# A nanobody at the surface of a GntR-family regulator

The target, a GntR-family transcriptional regulator from Haliscomenobacter (possibly a single domain of it): MNWNDHKAIYLQIVDRIIDEVLMEQVKAGDRALSVRELAAQVQVNPNTVVRSYGLLEREGILYNQRGLGFYIAENALEKARSLKRKTFIEETLPEVFKTMNLLQISLQDLHSFHLQFQNINS

The starting nanobody: QVQLQESGGGLVQPGGSLTLSCAASGYTYYLDIMGWFRQAPGKENEGVAAIGIFNGRTTYADSVKGRFTISRDNAKDTVYLRMNSLKPEDTAIYYCASKRRTILSGKATDYWGQGTQVTVSS

Predicted complex (target, then binder):
Amino acid sequence: MNWNDHKAIYLQIVDRIIDEVLMEQVKAGDRALSVRELAAQVQVNPNTVVRSYGLLEREGILYNQRGLGFYIAENALEKARSLKRKTFIEETLPEVFKTMNLLQISLQDLHSFHLQFQNINS
Amino acid sequence: QVQLQESGGGLVQPGGSLTLSCAASGYTYYLDIMGWFRQAPGKENEGVAAIGIFNGRTTYADSVKGRFTISRDNAKDTVYLRMNSLKPEDTAIYYCASKRRTILSGKATDYWGQGTQVTVSS
């Protein structure tokens, strides 16, 4: 995995798992890898994964089934979407708008860029 | 969710050179590996070259070692295959392929381009 030096590793694992849920690469009721399995796959200390899974459980994206491990929660997609949407609107967009003002990029310009992005990425 | 677009194919004389490009578009975050496969008429699909998106580690088929070079431009989500000293047996449809690994499940999804024809003839 390509880690960002400016963000805690356990939060980067959380971000990726939220993205995987949003991309529907996993579905409600699916079994998640164990803490040890995920830690081995992404080459981190298992305690880092424990922190990540704890946060995801608190946010309603994973749940622990005693004796069986972690699973994707019933409303994981809804929860992931709500959390990611909140972060995007409250943190990401303000930085984008600041940069647009600095570079004199209008909303009309942004609309054009978005259409180009959709044509390339759809 | 990921589309791969090849370009750069064509007709070339033995001993000549071509460079293939593969641009990834869509949700390209967390792509793990990108590479090239080829299929000559009447033959099975053959791996040609691959590059790890994270570590830049490259692998090559024995038949192309020393003649082909794979490289990447992560800013453009693009990989290149520079093919030198081309031989008639390199004639094939060249397919770009990529893999995204889902860390929560450990499963991988493969993506394929439509292919580009390379013809090496005297």

The site centres on a helical stretch of the target bearing Arg16, Ile17, Asp19, Glu20 and Met23. Beside it lies a largely hydrophobic pocket formed by Ile17, Val26, Ala32, Tyr53, Leu62 and Ile72. The nanobody's CDR3 runs from the helix to the pocket, CDR1 lies against the helix, and CDR2 meets the target's N-terminus.

Nothing here is measured: the structures are computed, and each mutation's effect is inferred from how a model rates the predicted interface. Numbering is sequential along each chain, with no antibody scheme. Each mutant is made from the best design so far, called the parent, and compared with it.

## Across the three CDR loops

Q: What do G26Q, F54S, T102R and I103S do together?

A: Predicted affinity falls sharply, and the model cannot place the mutant reliably. In the parent, CDR3's Ile103 rests against target Arg16, Ile17, Leu38 and Val42. Serine would give up much of that nonpolar contact, though any of the four mutations could contribute.

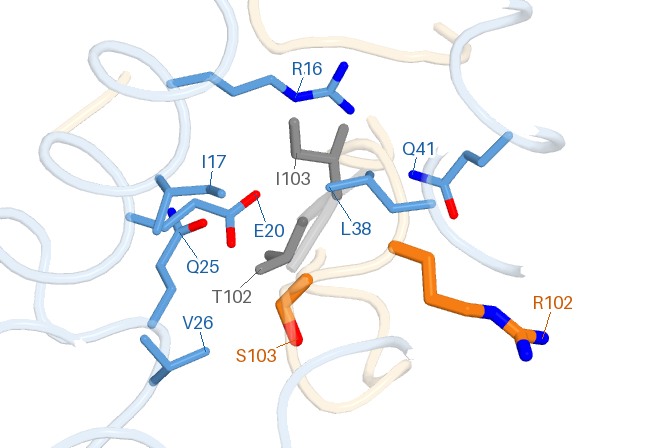
I103S and T102R near target Arg16, Ile17, Glu20 and Gln25, with old side chains gray, new ones orange and target residues blue. Throughout, dashed lines are the polar contacts of just the one model drawn; the text follows the consensus of the predictions, so the two can differ.

Q: How about F54D, T102S, I103L and L104K?

A: This mutant ranks lower, with no dependable pose. The parent's Leu104 occupies the hydrophobic pocket, where burying a charged lysine would probably be costly.

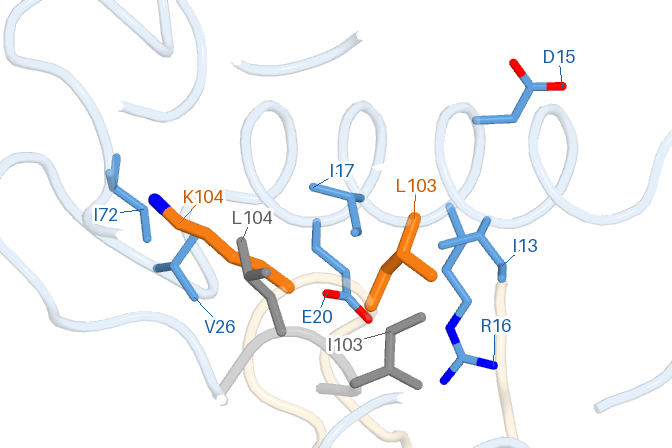
I103L and L104K, overlaid on the parent's pose, near target Arg16, Ile17, Glu20 and Ile72.

Q: What follows from G26D, Y27L, F54I and R101S?

A: Predicted binding is much weaker, and the placement is uncertain. In the parent, Gly26 and Arg101 make backbone hydrogen bonds to target Asn121 and Arg16, while Tyr27 and Phe54 lean on target Met23 and the N-terminus. Which change matters is unclear.

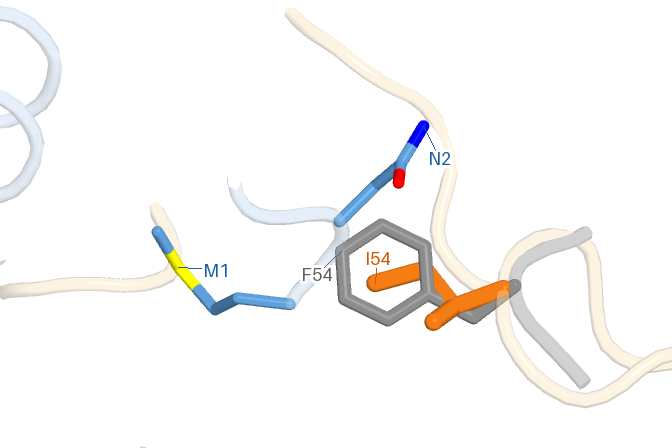
F54I, overlaid on the parent's pose, beside target Met1 and Asn2.

## CDR3 and the pocket

Q: What does L104Y do alone?

A: It underperforms by a wide margin in silico, and no convincing pose emerges. Leucine already reaches target Ile17, Val26, Ala32, Tyr53, Leu62 and Ile72, so a rigid ring tipped with a hydroxyl is probably too large.

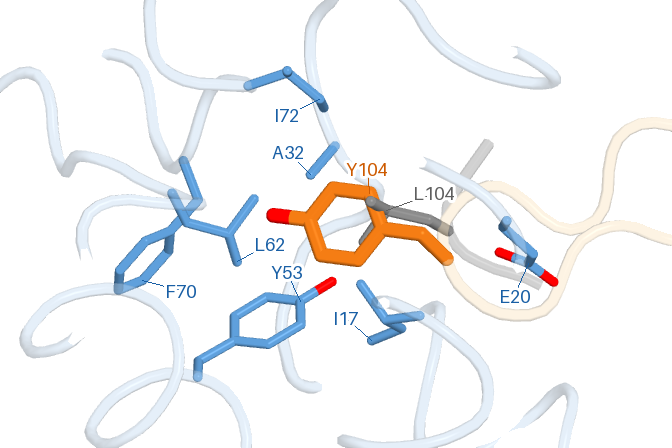
L104Y, overlaid on the parent's pose, among target Ile17, Ala32, Tyr53, Leu62 and Ile72.

Q: And L104N?

A: Predicted affinity falls, again without a reliable pose. Asparagine is close to leucine in size, but its amide needs hydrogen-bond partners. The pocket appears to select for nonpolar character as well as fit.

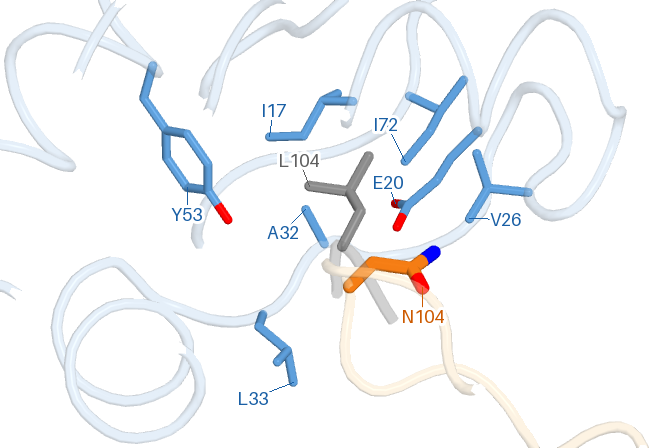
L104N, overlaid on the parent's pose, among target Ile17, Val26, Tyr53 and Ile72.

Q: What happens with R100M and S105T, on either side of the CDR3 tip?

A: Predicted affinity rises, and this mutant becomes the parent. Ser105 only grazed target Val26, whereas threonine, with its extra methyl group, sits against it. Met100 contacts target Gln25, where arginine lay on Met23. Nanobody Tyr111 gains a hydrogen bond to Gln25 as Thr102 loses one. Better nonpolar packing may explain the gain, but neither mutation is tested alone.

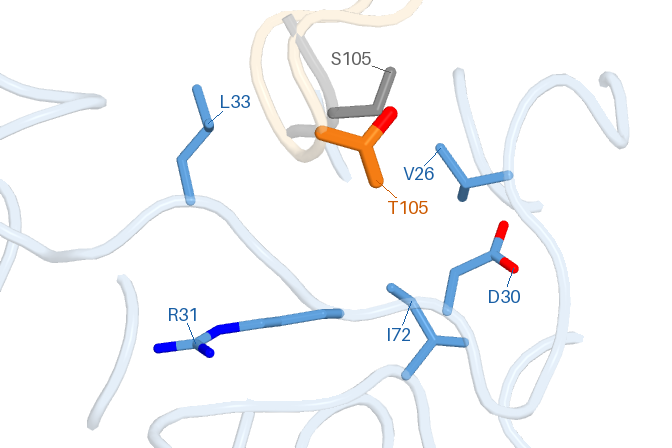
S105T near target Val26, Arg31, Leu33 and Ile72.

Q: How does this parent respond to F54D, T102S, L104K and K107W?

A: The mutant ranks far lower and has no trustworthy pose. Lys107 had only marginal contact with target Gln25, so the likelier culprit is the charge replacing pocket-filling Leu104.

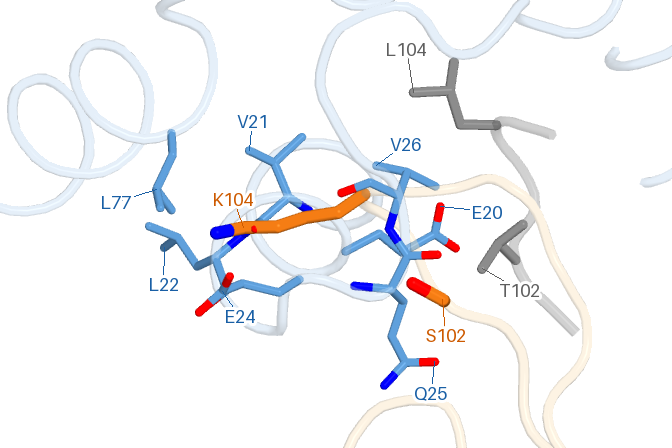
L104K and T102S, overlaid on the parent's pose, near target Glu20, Gln25 and Val26.

Q: What does G106F do, just past the pocket?

A: Predicted binding is about the same, so the parent stays. The ring lies against target Leu33 and Gln41, which glycine hardly reached. There is room here, but the extra contact brings no clear benefit.

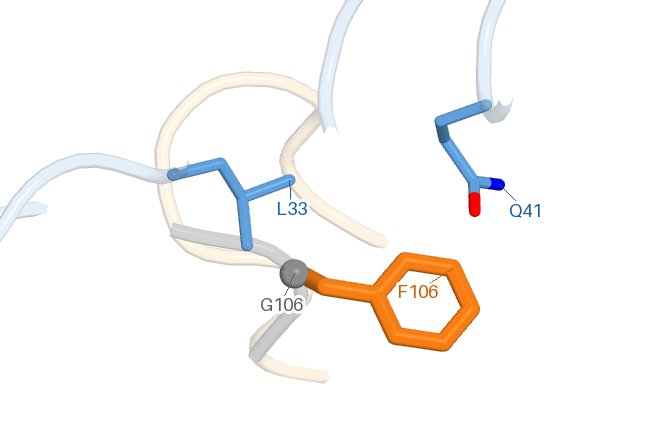
G106F beside target Leu33 and Gln41.

Q: What if G106F comes with Y30N, L104I and T105V?

A: Predicted affinity drops steeply. Ile104 keeps most pocket contacts, missing target Leu62, and Val105 still meets target Val26. The bigger change is in CDR1: Tyr30 covered target Arg16, Asp19 and Met23 and hydrogen-bonded to Asp19, while asparagine offers only hydrogen bonds to Arg16 and Gln25. Losing the ring is a plausible cause, though it is not isolated.

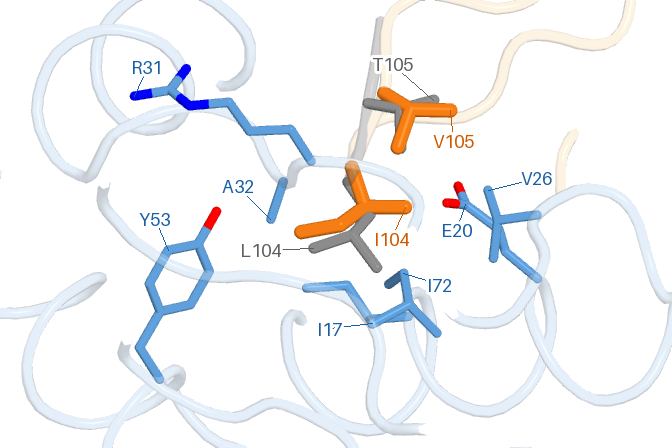
L104I and T105V near target Ile17, Val26, Ala32, Tyr53 and Ile72.

Q: What does T102S do by itself?

A: It outperforms the parent in silico and replaces it. Threonine pressed against target Glu20, Gln25 and Val26. Serine hydrogen-bonds to Glu20 and stays against Gln25, while nanobody Met100 gains contact with target Met23 and a backbone hydrogen bond to Gln25. Removing the methyl may let the hydroxyl and the loop settle better. The earlier mutants containing T102S also carried L104K, which probably masked any benefit.

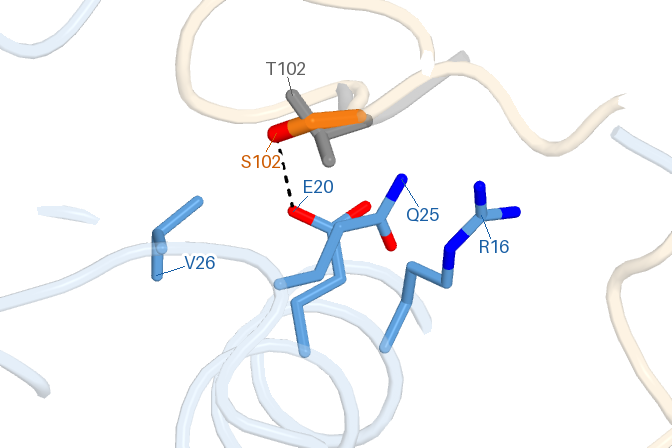
T102S near target Arg16, Glu20, Gln25 and Val26.

Q: What about F54I with L104I?

A: The ranking is essentially unchanged, and neither mutation is kept. Ile54 makes only slight contact with target Asn2. Ile104 retains leucine's pocket partners and adds Val26, but loses a backbone hydrogen bond to target Glu20. The pocket seems to accept either isomer, which points away from L104I as the main problem in the Y30N mutant.

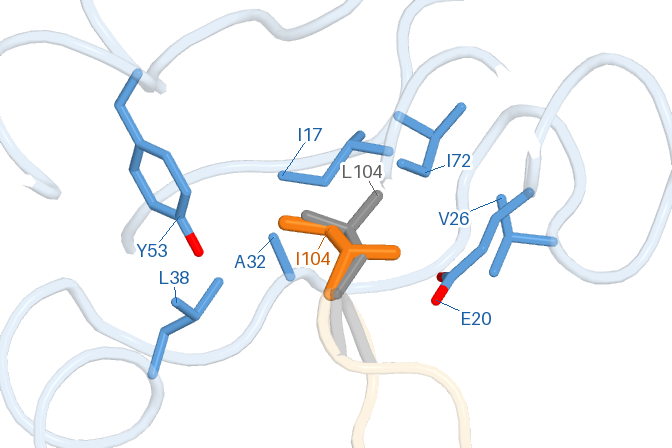
L104I among target Ile17, Val26, Ala32, Tyr53 and Ile72.

## The helix face and its surroundings

Q: What do Y27K and I103F do?

A: Predicted binding is weaker, and the nanobody shifts position. Tyr27 hydrogen-bonded to target Asp19 and lay against Met23, whereas lysine merely brushes Met23. Phe103 reaches additional target residues, Ile13 and Leu38, but nanobody Met100 loses its hold on Met23 and Gln25. The larger ring may displace CDR3, or the missing tyrosine may loosen CDR1.

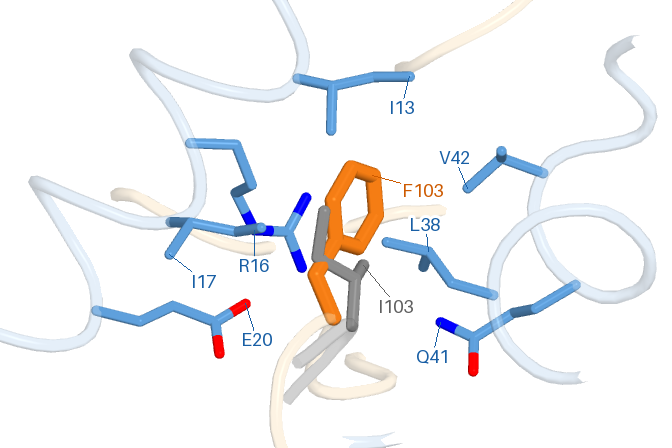
I103F near target Ile13, Arg16, Ile17, Leu38 and Val42.

Q: How do Y27R, Y30F, S102N and I103V fare?

A: They rank far below the parent. Nanobody positions 27 and 30 both lose their hydrogen bonds to target Asp19, although Tyr29 picks one up. Asn102 lacks serine's bond to target Glu20, the shorter Val103 no longer reaches target Ile17 or Val42, and Met100 again comes away. Several losses probably add up.

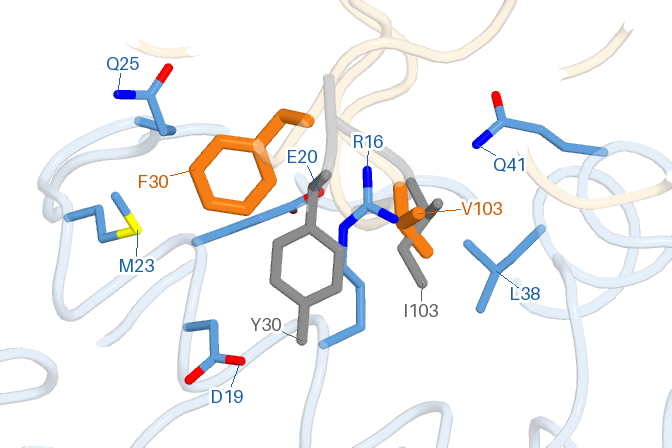
I103V and Y30F near target Arg16, Asp19, Glu20, Met23 and Leu38.

Q: What is the effect of Y29D, G52M, R101Q and D110I?

A: The mutant ranks higher, and all four carry forward. The contacts do not explain why. Nanobody positions 29, 52 and 110 have no consistent contact with the target before or after, and Gln101 keeps arginine's backbone hydrogen bond to target Arg16. An effect on loop shape is possible.

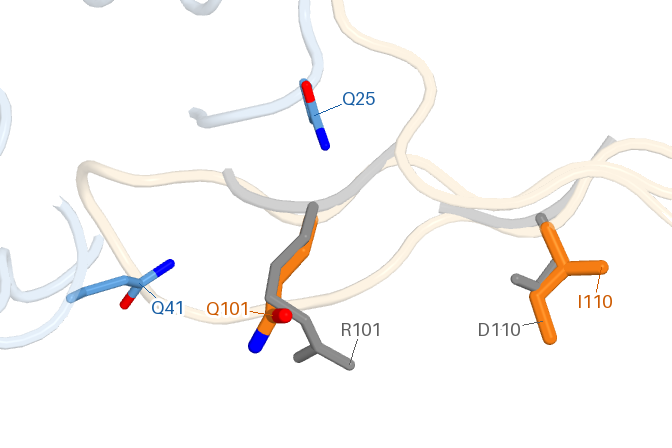
R101Q and D110I with target Gln25 and Gln41.

## Across the three loops again

Q: What happens with F54E, L104D, G106E and T109R?

A: Predicted affinity falls heavily, and the model finds no firm placement. Gly106 and Thr109 only skim the target, and Phe54 meets just its Asn2. Aspartate at 104 is the chief suspect, since it would put a negative charge in the hydrophobic pocket near target Glu20.

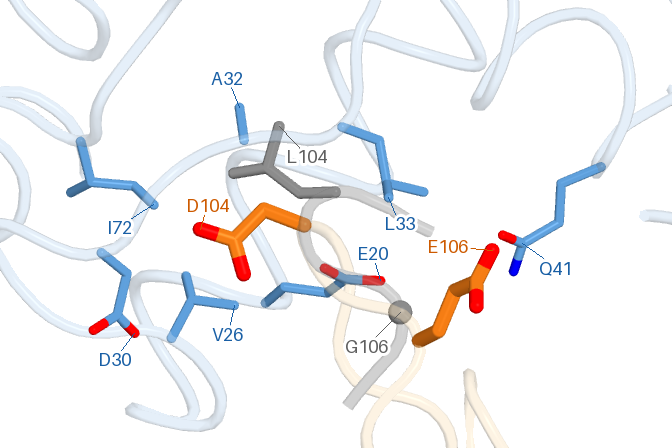
L104D and G106E, overlaid on the parent's pose, near target Glu20, Val26, Leu33 and Ile72.

Q: And with Y30E, F54Y, M100L and G106A?

A: This mutant underperforms badly in silico. Glu30 forms a salt bridge with target Arg16 but gives up tyrosine's contacts with Asp19 and Met23, and Asp19 may repel it. Leu100 loses methionine's contact with Met23 and its backbone bond to target Gln25. Small gains by Tyr54 and Ala106 apparently do not compensate.

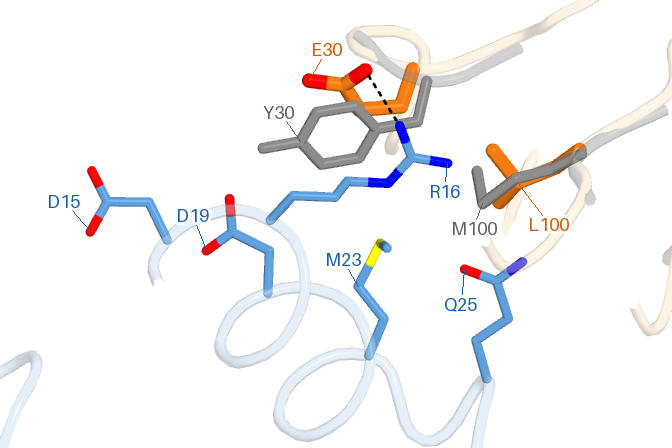
Y30E and M100L near target Arg16, Asp19, Met23 and Gln25.

Q: What do F54Y and Q101K do?

A: Predicted binding holds level, and the parent is retained. Tyr54 meets target Asn2 as phenylalanine did. Lys101 keeps the hydrogen bond to target Arg16, which comes from the backbone and so can survive a side-chain swap.

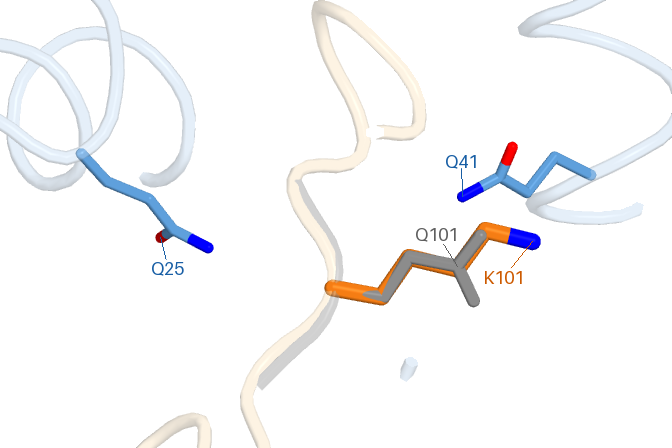
Q101K with target Gln25 and Gln41.

## What this target wants

The best design carries Y29D, G52M, R100M, R101Q, T102S, S105T and D110I. It ranks far above the start, although its predicted interface is only moderately confident.

Its sequence: QVQLQESGGGLVQPGGSLTLSCAASGYTDYLDIMGWFRQAPGKENEGVAAIMIFNGRTTYADSVKGRFTISRDNAKDTVYLRMNSLKPEDTAIYYCASKMQSILTGKATIYWGQGTQVTVSS

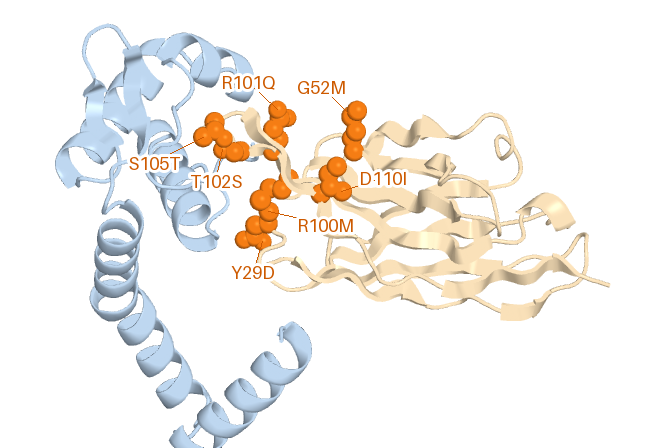
The final complex, with the target pale blue, the nanobody pale orange and side chains that differ from the start as orange spheres.

The predictions favor a medium-sized aliphatic side chain, leucine or isoleucine, at nanobody position 104, filling the pocket while its backbone pairs with target Leu33. At 102 they favor serine, whose hydroxyl reaches target Glu20. Met100 against target Met23 and Gln25, and Thr105 against Val26, are supported as a pair.

The predictions also favor keeping Ile103 against target Ile17 and Val42, and Tyr27 and Tyr30 along the helix at Asp19 and Met23. Every mutant replacing one of these ranks lower, though always with other mutations present. Positions 54, 101 and 106 look more forgiving.

The main things to avoid are polar, charged or bulky aromatic residues in the pocket, and trading the broad contact of a CDR1 tyrosine for an isolated hydrogen bond or salt bridge.